The target is DNA ligase from Candidatus Liberibacter solanacearum.

Target sequence: MPMYEYESTMREIDISSTELKRLLLLEAQFLPTRNKLMVFLKKAKLVEKLSSLEAYVELDYLTKICLHHQKWYYRLSDPQIEDWIYDQLENRAKNILDIHPQCDNPKHPMNLVGC

Starting nanobody, numbered sequentially along the chain: QVQLQESGGGLVQPGGSLRLSCAASGFTIRSYTMSWVRQAPGEGREWVSSIIRILGGTYYADSVKGRFTIARDNVKNTLYLLMDSLKSDDTAVYYCARTKNSIRPHEYDYWGQGTQVTVSS

All structures and binding effects described here are computed, not measured.

Should the binder carry phenylalanine in place of Leu55 and threonine in place of Gly57, both in CDR2, its predicted affinity rises. Phe55 keeps the leucine's contacts with target Thr63, Cys66 and Ala93 and adds Leu67 and Glu90. Thr57 rests on target Leu67 and hydrogen bonds to Gln70, both of which the glycine only grazes. The pose shifts, bringing binder Trp47 against target Tyr74 and binder Arg104 against target Asp83. Fuller coverage of this helical surface probably helps, though neither mutation can be credited alone. Both are carried forward.

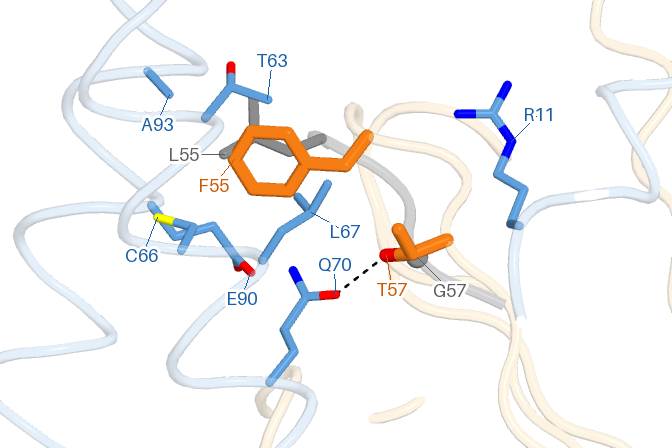
Phenylalanine in place of Leu55 and threonine in place of Gly57, with old side chains gray, new ones orange and target residues, including Thr63, Leu67 and Gln70, blue. Only one of the repeated predictions is pictured each time, with dashes for its possible hydrogen bonds; only those that persist from model to model count as bonds in the text.

What histidine in place of Thr99 produces, in CDR3, is tighter predicted binding. The threonine has no lasting target contact, whereas the histidine brushes target Tyr74. Binder Ser50 now meets that ring too, and the backbone of binder Ile103 hydrogen bonds to target Asp87, although binder Ser102 loses its bond to target Glu90. The benefit may be indirect, through the way CDR3 settles. His99 joins the running best.

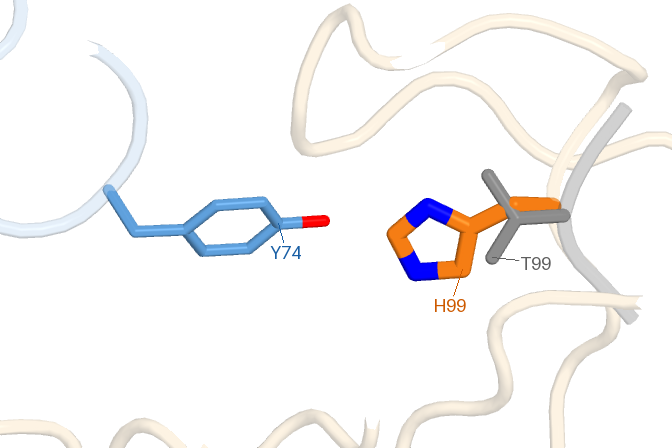
Histidine in place of Thr99, with target Tyr74.

The variant with tyrosine in place of Thr58, threonine in place of Tyr59 and leucine in place of Ile103 is, as modelled, a far weaker binder. It has no reliable pose to inspect. In the running best, CDR2's Thr58 touches target Ser8, its neighbour Tyr59 lies across target Gln70, Lys71, Tyr74 and Arg75, and CDR3's Ile103 sits against target Tyr73, Asp83 and Tyr86. Disturbing any of these patches could account for the loss.

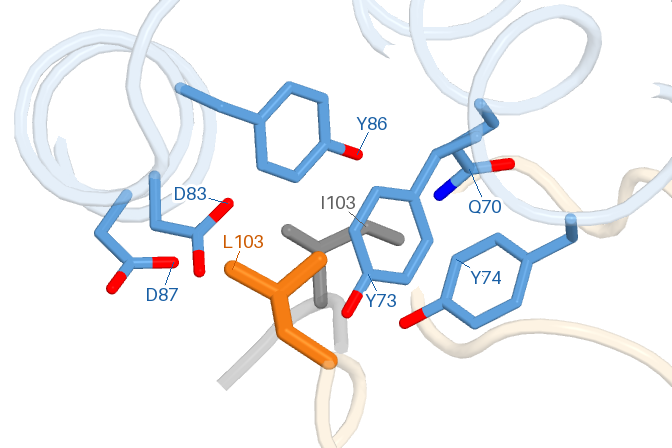
Leucine in place of Ile103, with target Tyr73, Asp83, Tyr86 and Asp87.

If isoleucine in place of Thr33 and alanine in place of Tyr59 are tested together, they are predicted to come out far behind the running best. The binder cannot be placed with confidence. Thr33, in CDR1, only skims target Tyr74, while alanine at 59 removes a broadly packed ring and its hydrogen bond to target Gln70. The alanine is the likelier cause, but this trial does not isolate it.

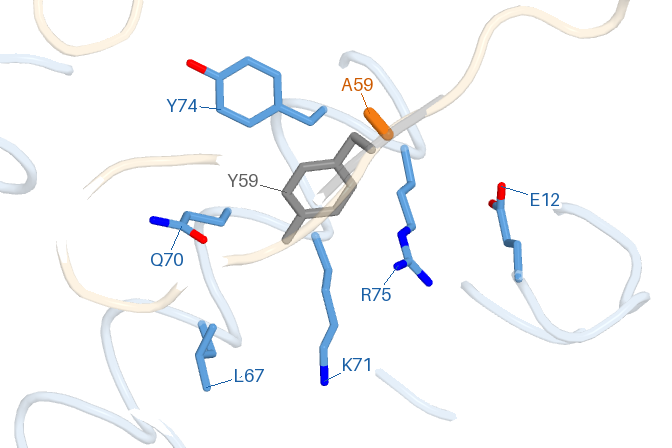
Alanine in place of Tyr59, with target Gln70, Lys71, Tyr74 and Arg75.

Should the binder carry glycine in place of Phe55 and isoleucine in place of Thr57, its predicted affinity falls sharply. No dependable pose emerges. Glycine has no side chain to cover the target patch around Thr63, Cys66 and Ala93, and isoleucine lacks the hydroxyl that threonine can offer target Gln70. Either loss may matter.

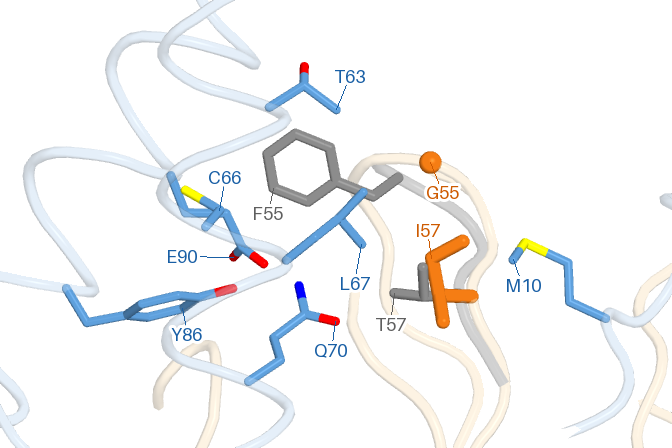
Glycine in place of Phe55 and isoleucine in place of Thr57, with target Thr63, Cys66, Leu67 and Gln70.

What tryptophan in place of Phe55, arginine in place of Tyr59 and alanine in place of Pro105 produce is much weaker predicted binding. Trp55 keeps the phenylalanine's contacts and adds a hydrogen bond to target Thr63. Arg59, however, retains only target Tyr74, and Ala105 in CDR3 scarcely reaches target Tyr73, where proline lies against both Tyr73 and Tyr74. Binder Ile103 gains contact with target Tyr74, but binder Ser50, Ile52 and Thr57 all lose packing. The losses seem to outweigh the gains.

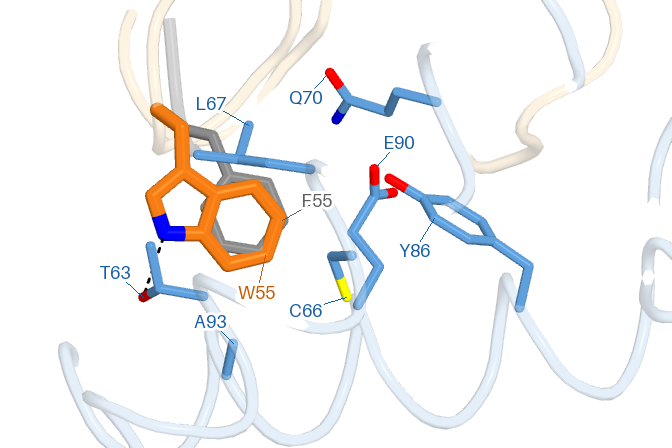
Tryptophan in place of Phe55, with target Thr63, Cys66, Leu67 and Ala93.

The variant with isoleucine in place of Ser50 and tryptophan in place of Pro105, modelled in complex with the target, is seemingly a weaker binder. Ile50, in CDR2, meets target Tyr74 as the serine does, while Trp105 keeps target Tyr73 but loses Tyr74. New hydrogen bonds from binder Ser102 to target Asp87 and from the binder's Ile103 backbone to target Tyr74 suggest a rearranged CDR3, which may fit less well overall.

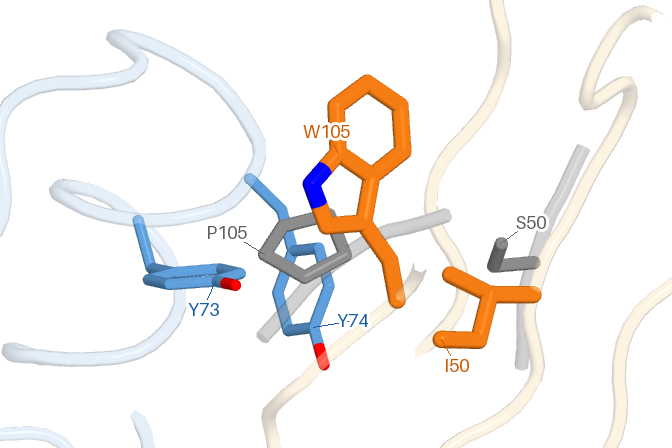
Tryptophan in place of Pro105 and isoleucine in place of Ser50, with target Tyr73 and Tyr74.

If phenylalanine in place of Pro105 is tested alone, it is expected to come out far behind the running best. The contacts do not explain this: Phe105 still meets target Tyr73 and Tyr74, and binder Ser102 and Ile103 even gain hydrogen bonds. Proline restricts the backbone, so its value may lie in shaping CDR3, which would fit the poor showing of the alanine and tryptophan variants too.

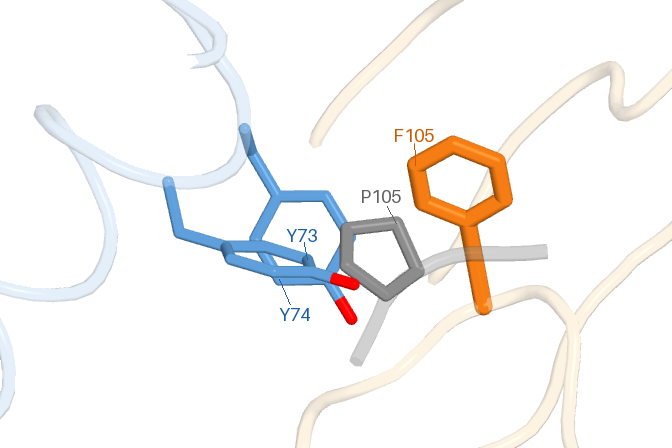
Phenylalanine in place of Pro105, with target Tyr73 and Tyr74.

Should the binder carry valine in place of Ile54, in CDR2, its predicted affinity holds about steady. Both branched, nonpolar side chains lean on target Lys94, so isoleucine's extra carbon appears to add little. The running best keeps Ile54.

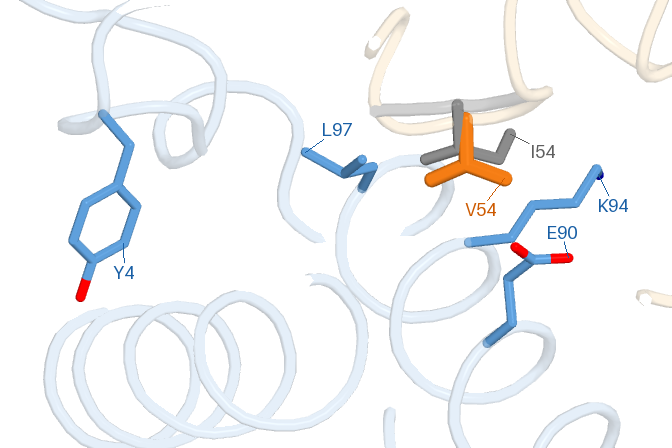
Valine in place of Ile54, with target Tyr4, Glu90, Lys94 and Leu97.

What leucine in place of Gly56 produces, in CDR2, is much weaker computed binding. The glycine just grazes target Glu7, whereas the leucine lies against target Glu5. A greasy side chain may be poorly suited to this acidic loop, though that small change in contacts hardly explains so large a drop.

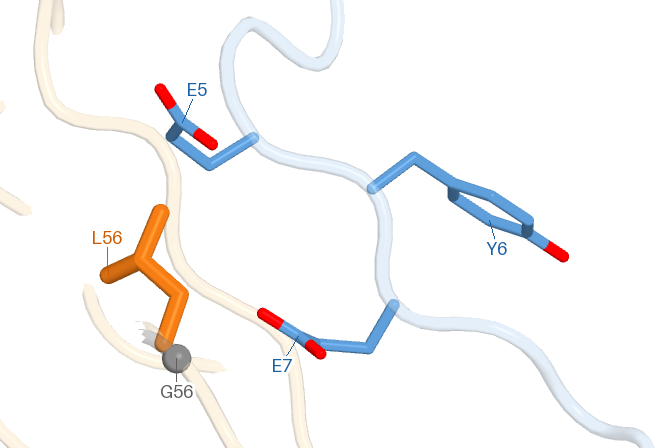
Leucine in place of Gly56, with target Glu5, Tyr6 and Glu7.

The variant with methionine in place of Phe55, isoleucine in place of Thr57 and phenylalanine in place of Tyr59 is modelled as a far weaker binder. Its position on the target is uncertain. Methionine trades a rigid ring for a flexible chain, and the other mutations strip the hydroxyls from two residues that hydrogen bond to target Gln70. Hydrophobic bulk alone is apparently not enough here.

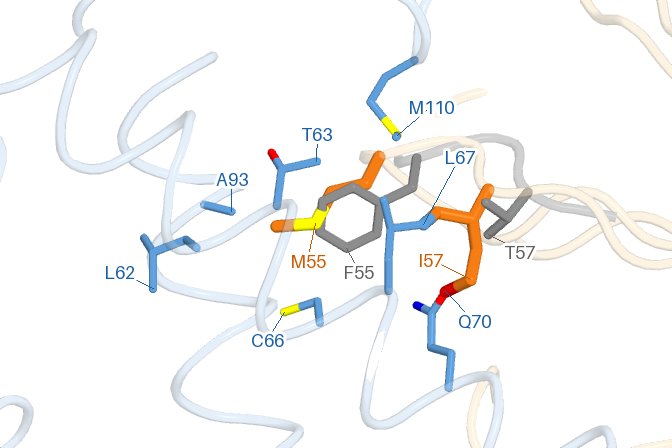
Methionine in place of Phe55 and isoleucine in place of Thr57, with target Thr63, Cys66, Leu67 and Gln70.

If tyrosine in place of Phe55 and arginine in place of Ile103 are tested, the prediction puts them far behind the running best. No convincing complex forms in the model. Tyrosine would bring a hydroxyl to the largely nonpolar patch around target Cys66, Leu67 and Ala93, and arginine would put a long, charged chain where isoleucine fits against target Tyr73 and Tyr86. Either could be costly, even with target Asp83 and Asp87 nearby.

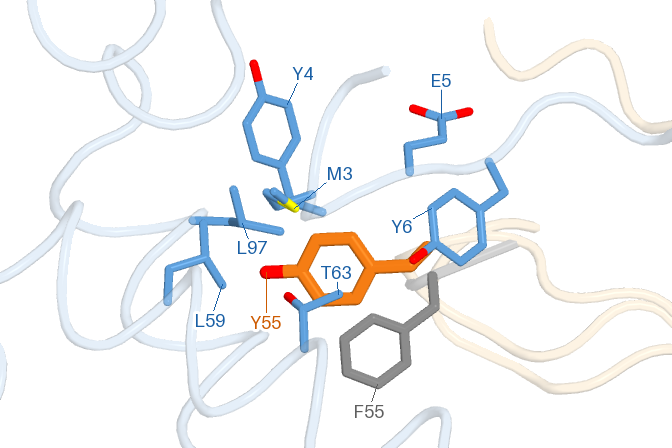
Tyrosine in place of Phe55, laid onto the earlier design's pose, with target Tyr4, Tyr6, Thr63 and Leu97.

Should the binder carry phenylalanine in place of Ile29, valine in place of Ile54 and arginine in place of Asn101, its predicted affinity rises. Position 29, in CDR1, has no stable target contact before or after. Val54 now meets target Glu90 and Ala93 as well as Lys94. Arg101, in CDR3, lightly touches target Asp87, a plausible charge match that the asparagine lacks. Binder Arg30 loses its salt bridge to target Asp104, and binder Phe55 leaves target Glu90. Since valine alone makes little difference, the gain probably involves one or both of its companions. All three enter the running best.

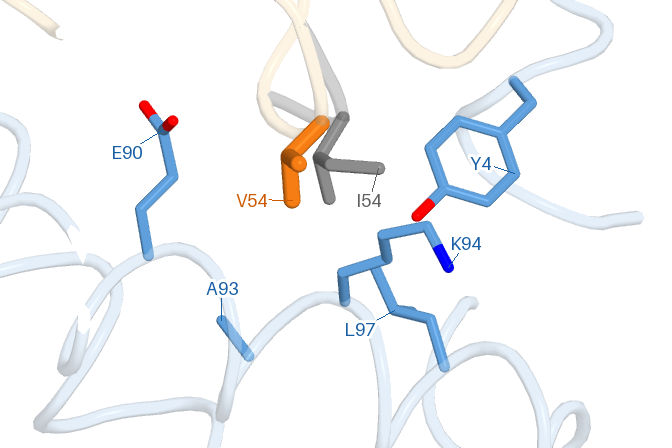
Valine in place of Ile54, with target Glu90, Ala93 and Lys94.

What glycine in place of Phe55 produces on its own is much weaker predicted binding. Without the ring that covers target Thr63, Cys66, Leu67 and Ala93, no trustworthy pose is found. This trial isolates position 55 and suggests that its side chain is an anchor, although glycine may also loosen the loop.

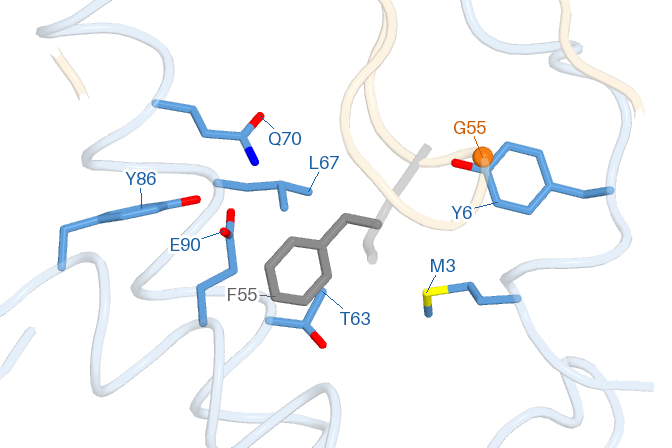
Glycine in place of Phe55, laid onto the earlier design's pose, with target Thr63, Leu67 and Gln70.

The variant with glutamate in place of Gly56, modelled with the target, is seemingly no different as a binder. Neither residue holds a steady target contact. Glycine is evidently not essential here, and the earlier leucine result may reflect that side chain's character or the different design it sits in. Gly56 stays.

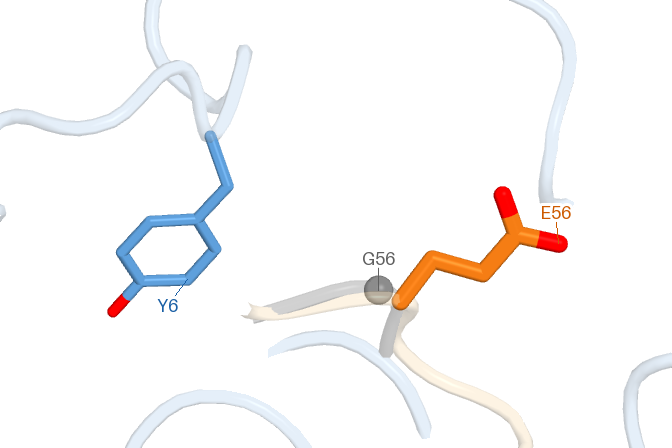
Glutamate in place of Gly56, with target Tyr6.

If aspartate in place of Tyr59 is tested, it is predicted to come out far behind the running best. The model cannot settle on a pose. The tyrosine hydrogen bonds to target Gln70 and spreads over Gln70, Tyr74 and Arg75. A short, charged aspartate probably cannot cover that surface, whatever attraction target Arg75 might offer.

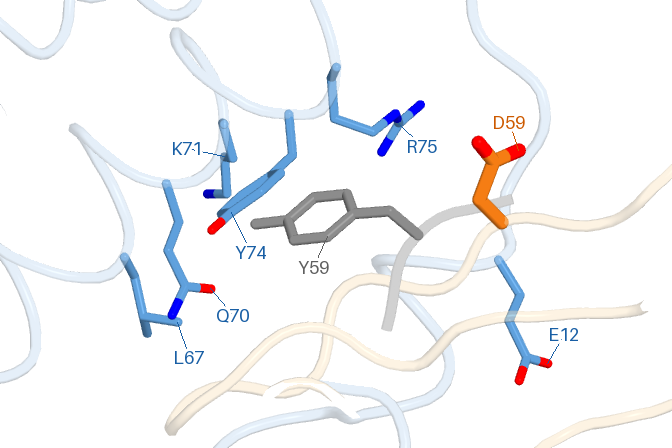
Aspartate in place of Tyr59, with target Gln70, Tyr74 and Arg75.

Should the binder carry glutamate in place of His99, its predicted affinity falls steeply. Glu99 hydrogen bonds to target Tyr74, which histidine only brushes. Yet binder Ser50 loses that tyrosine, the binder's Ile103 backbone loses target Asp87, and binder Arg104 loses its salt bridge to target Asp83. The first two are the contacts that arrive with histidine, supporting the idea that position 99 works by positioning other residues.

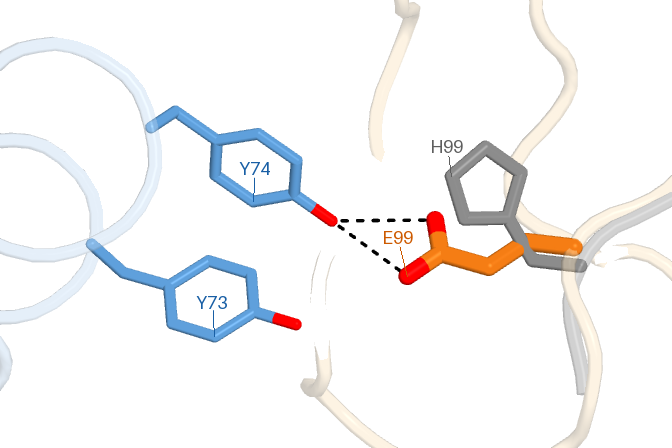
Glutamate in place of His99, with target Tyr73 and Tyr74.

What isoleucine in place of Phe29, leucine in place of Phe55 and proline in place of His99 produce is much weaker modelled binding. Position 29 still has no steady contact, Leu55 keeps target Thr63 and Leu67 but loses Cys66 and Ala93, and Pro99 gives up the light touch on target Tyr74. The pose shifts: binder Ser50 leaves target Tyr74, and binder Val54 trades target Glu90 and Ala93 for Leu97. Salt bridges from binder Arg30 and Arg101 to target Asp104 and Asp87, respectively, apparently fail to compensate.

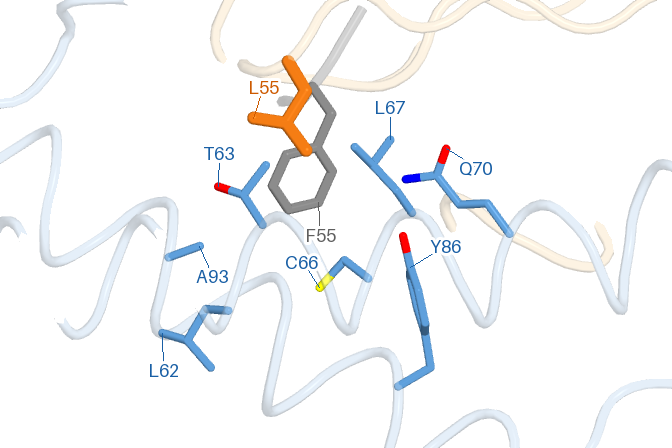
Leucine in place of Phe55, with target Thr63, Cys66, Leu67 and Ala93.

The variant with asparagine in place of Phe55 and leucine in place of Ile103 is, as computed, a far weaker binder. It yields no reliable pose. Asparagine is small and polar for the patch around target Leu67 and Ala93, and leucine's different branching may fit less well against target Tyr73 and Tyr86. Leucine at 103 is never tried alone, so its share is unknown.

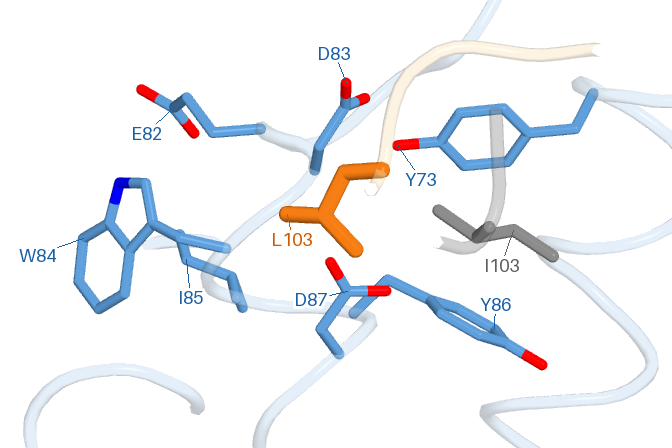
Leucine in place of Ile103, laid onto the earlier design's pose, with target Tyr73, Asp83, Tyr86 and Asp87.

The best design overall carries the mutations to Phe29, Val54, Phe55, Thr57, His99 and Arg101. It is predicted to bind far better than the starting nanobody, with a confidently modelled interface.

Final sequence: QVQLQESGGGLVQPGGSLRLSCAASGFTFRSYTMSWVRQAPGEGREWVSSIIRVFGTTYYADSVKGRFTIARDNVKNTLYLLMDSLKSDDTAVYYCARHKRSIRPHEYDYWGQGTQVTVSS

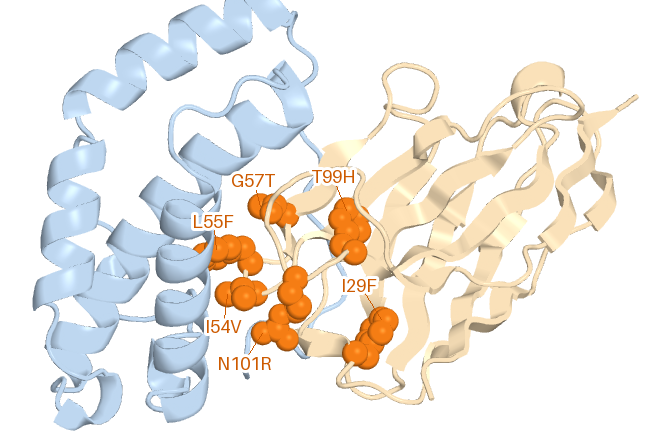
The whole final complex, with the target pale blue, the binder pale orange and side chains that differ from the start as orange spheres.

The predictions favor a binder that covers the target's helices with two aromatic residues in CDR2: Phe55 over target Thr63, Cys66, Leu67 and Ala93, and Tyr59 over target Gln70, Tyr74 and Arg75. Binder Thr57 joins Tyr59 in hydrogen bonding to target Gln70, and a branched, nonpolar residue at binder position 54 suits the surface by target Lys94. Binder Arg53, Lys65 and Arg104 form salt bridges with target Glu90, Glu12 and Asp83, respectively, though no trial varies them.

In CDR3, the predictions favor histidine at 99, proline at 105 against target Tyr73 and Tyr74, and, on the evidence of combined mutations only, isoleucine at 103 against target Tyr73 and Tyr86. They disfavor removing the ring at binder position 55 or 59, replacing Pro105, and placing leucine at 56 or glutamate at 99. An added hydrogen bond or salt bridge is a poor guide by itself, since several variants gain one and are still predicted to bind more weakly.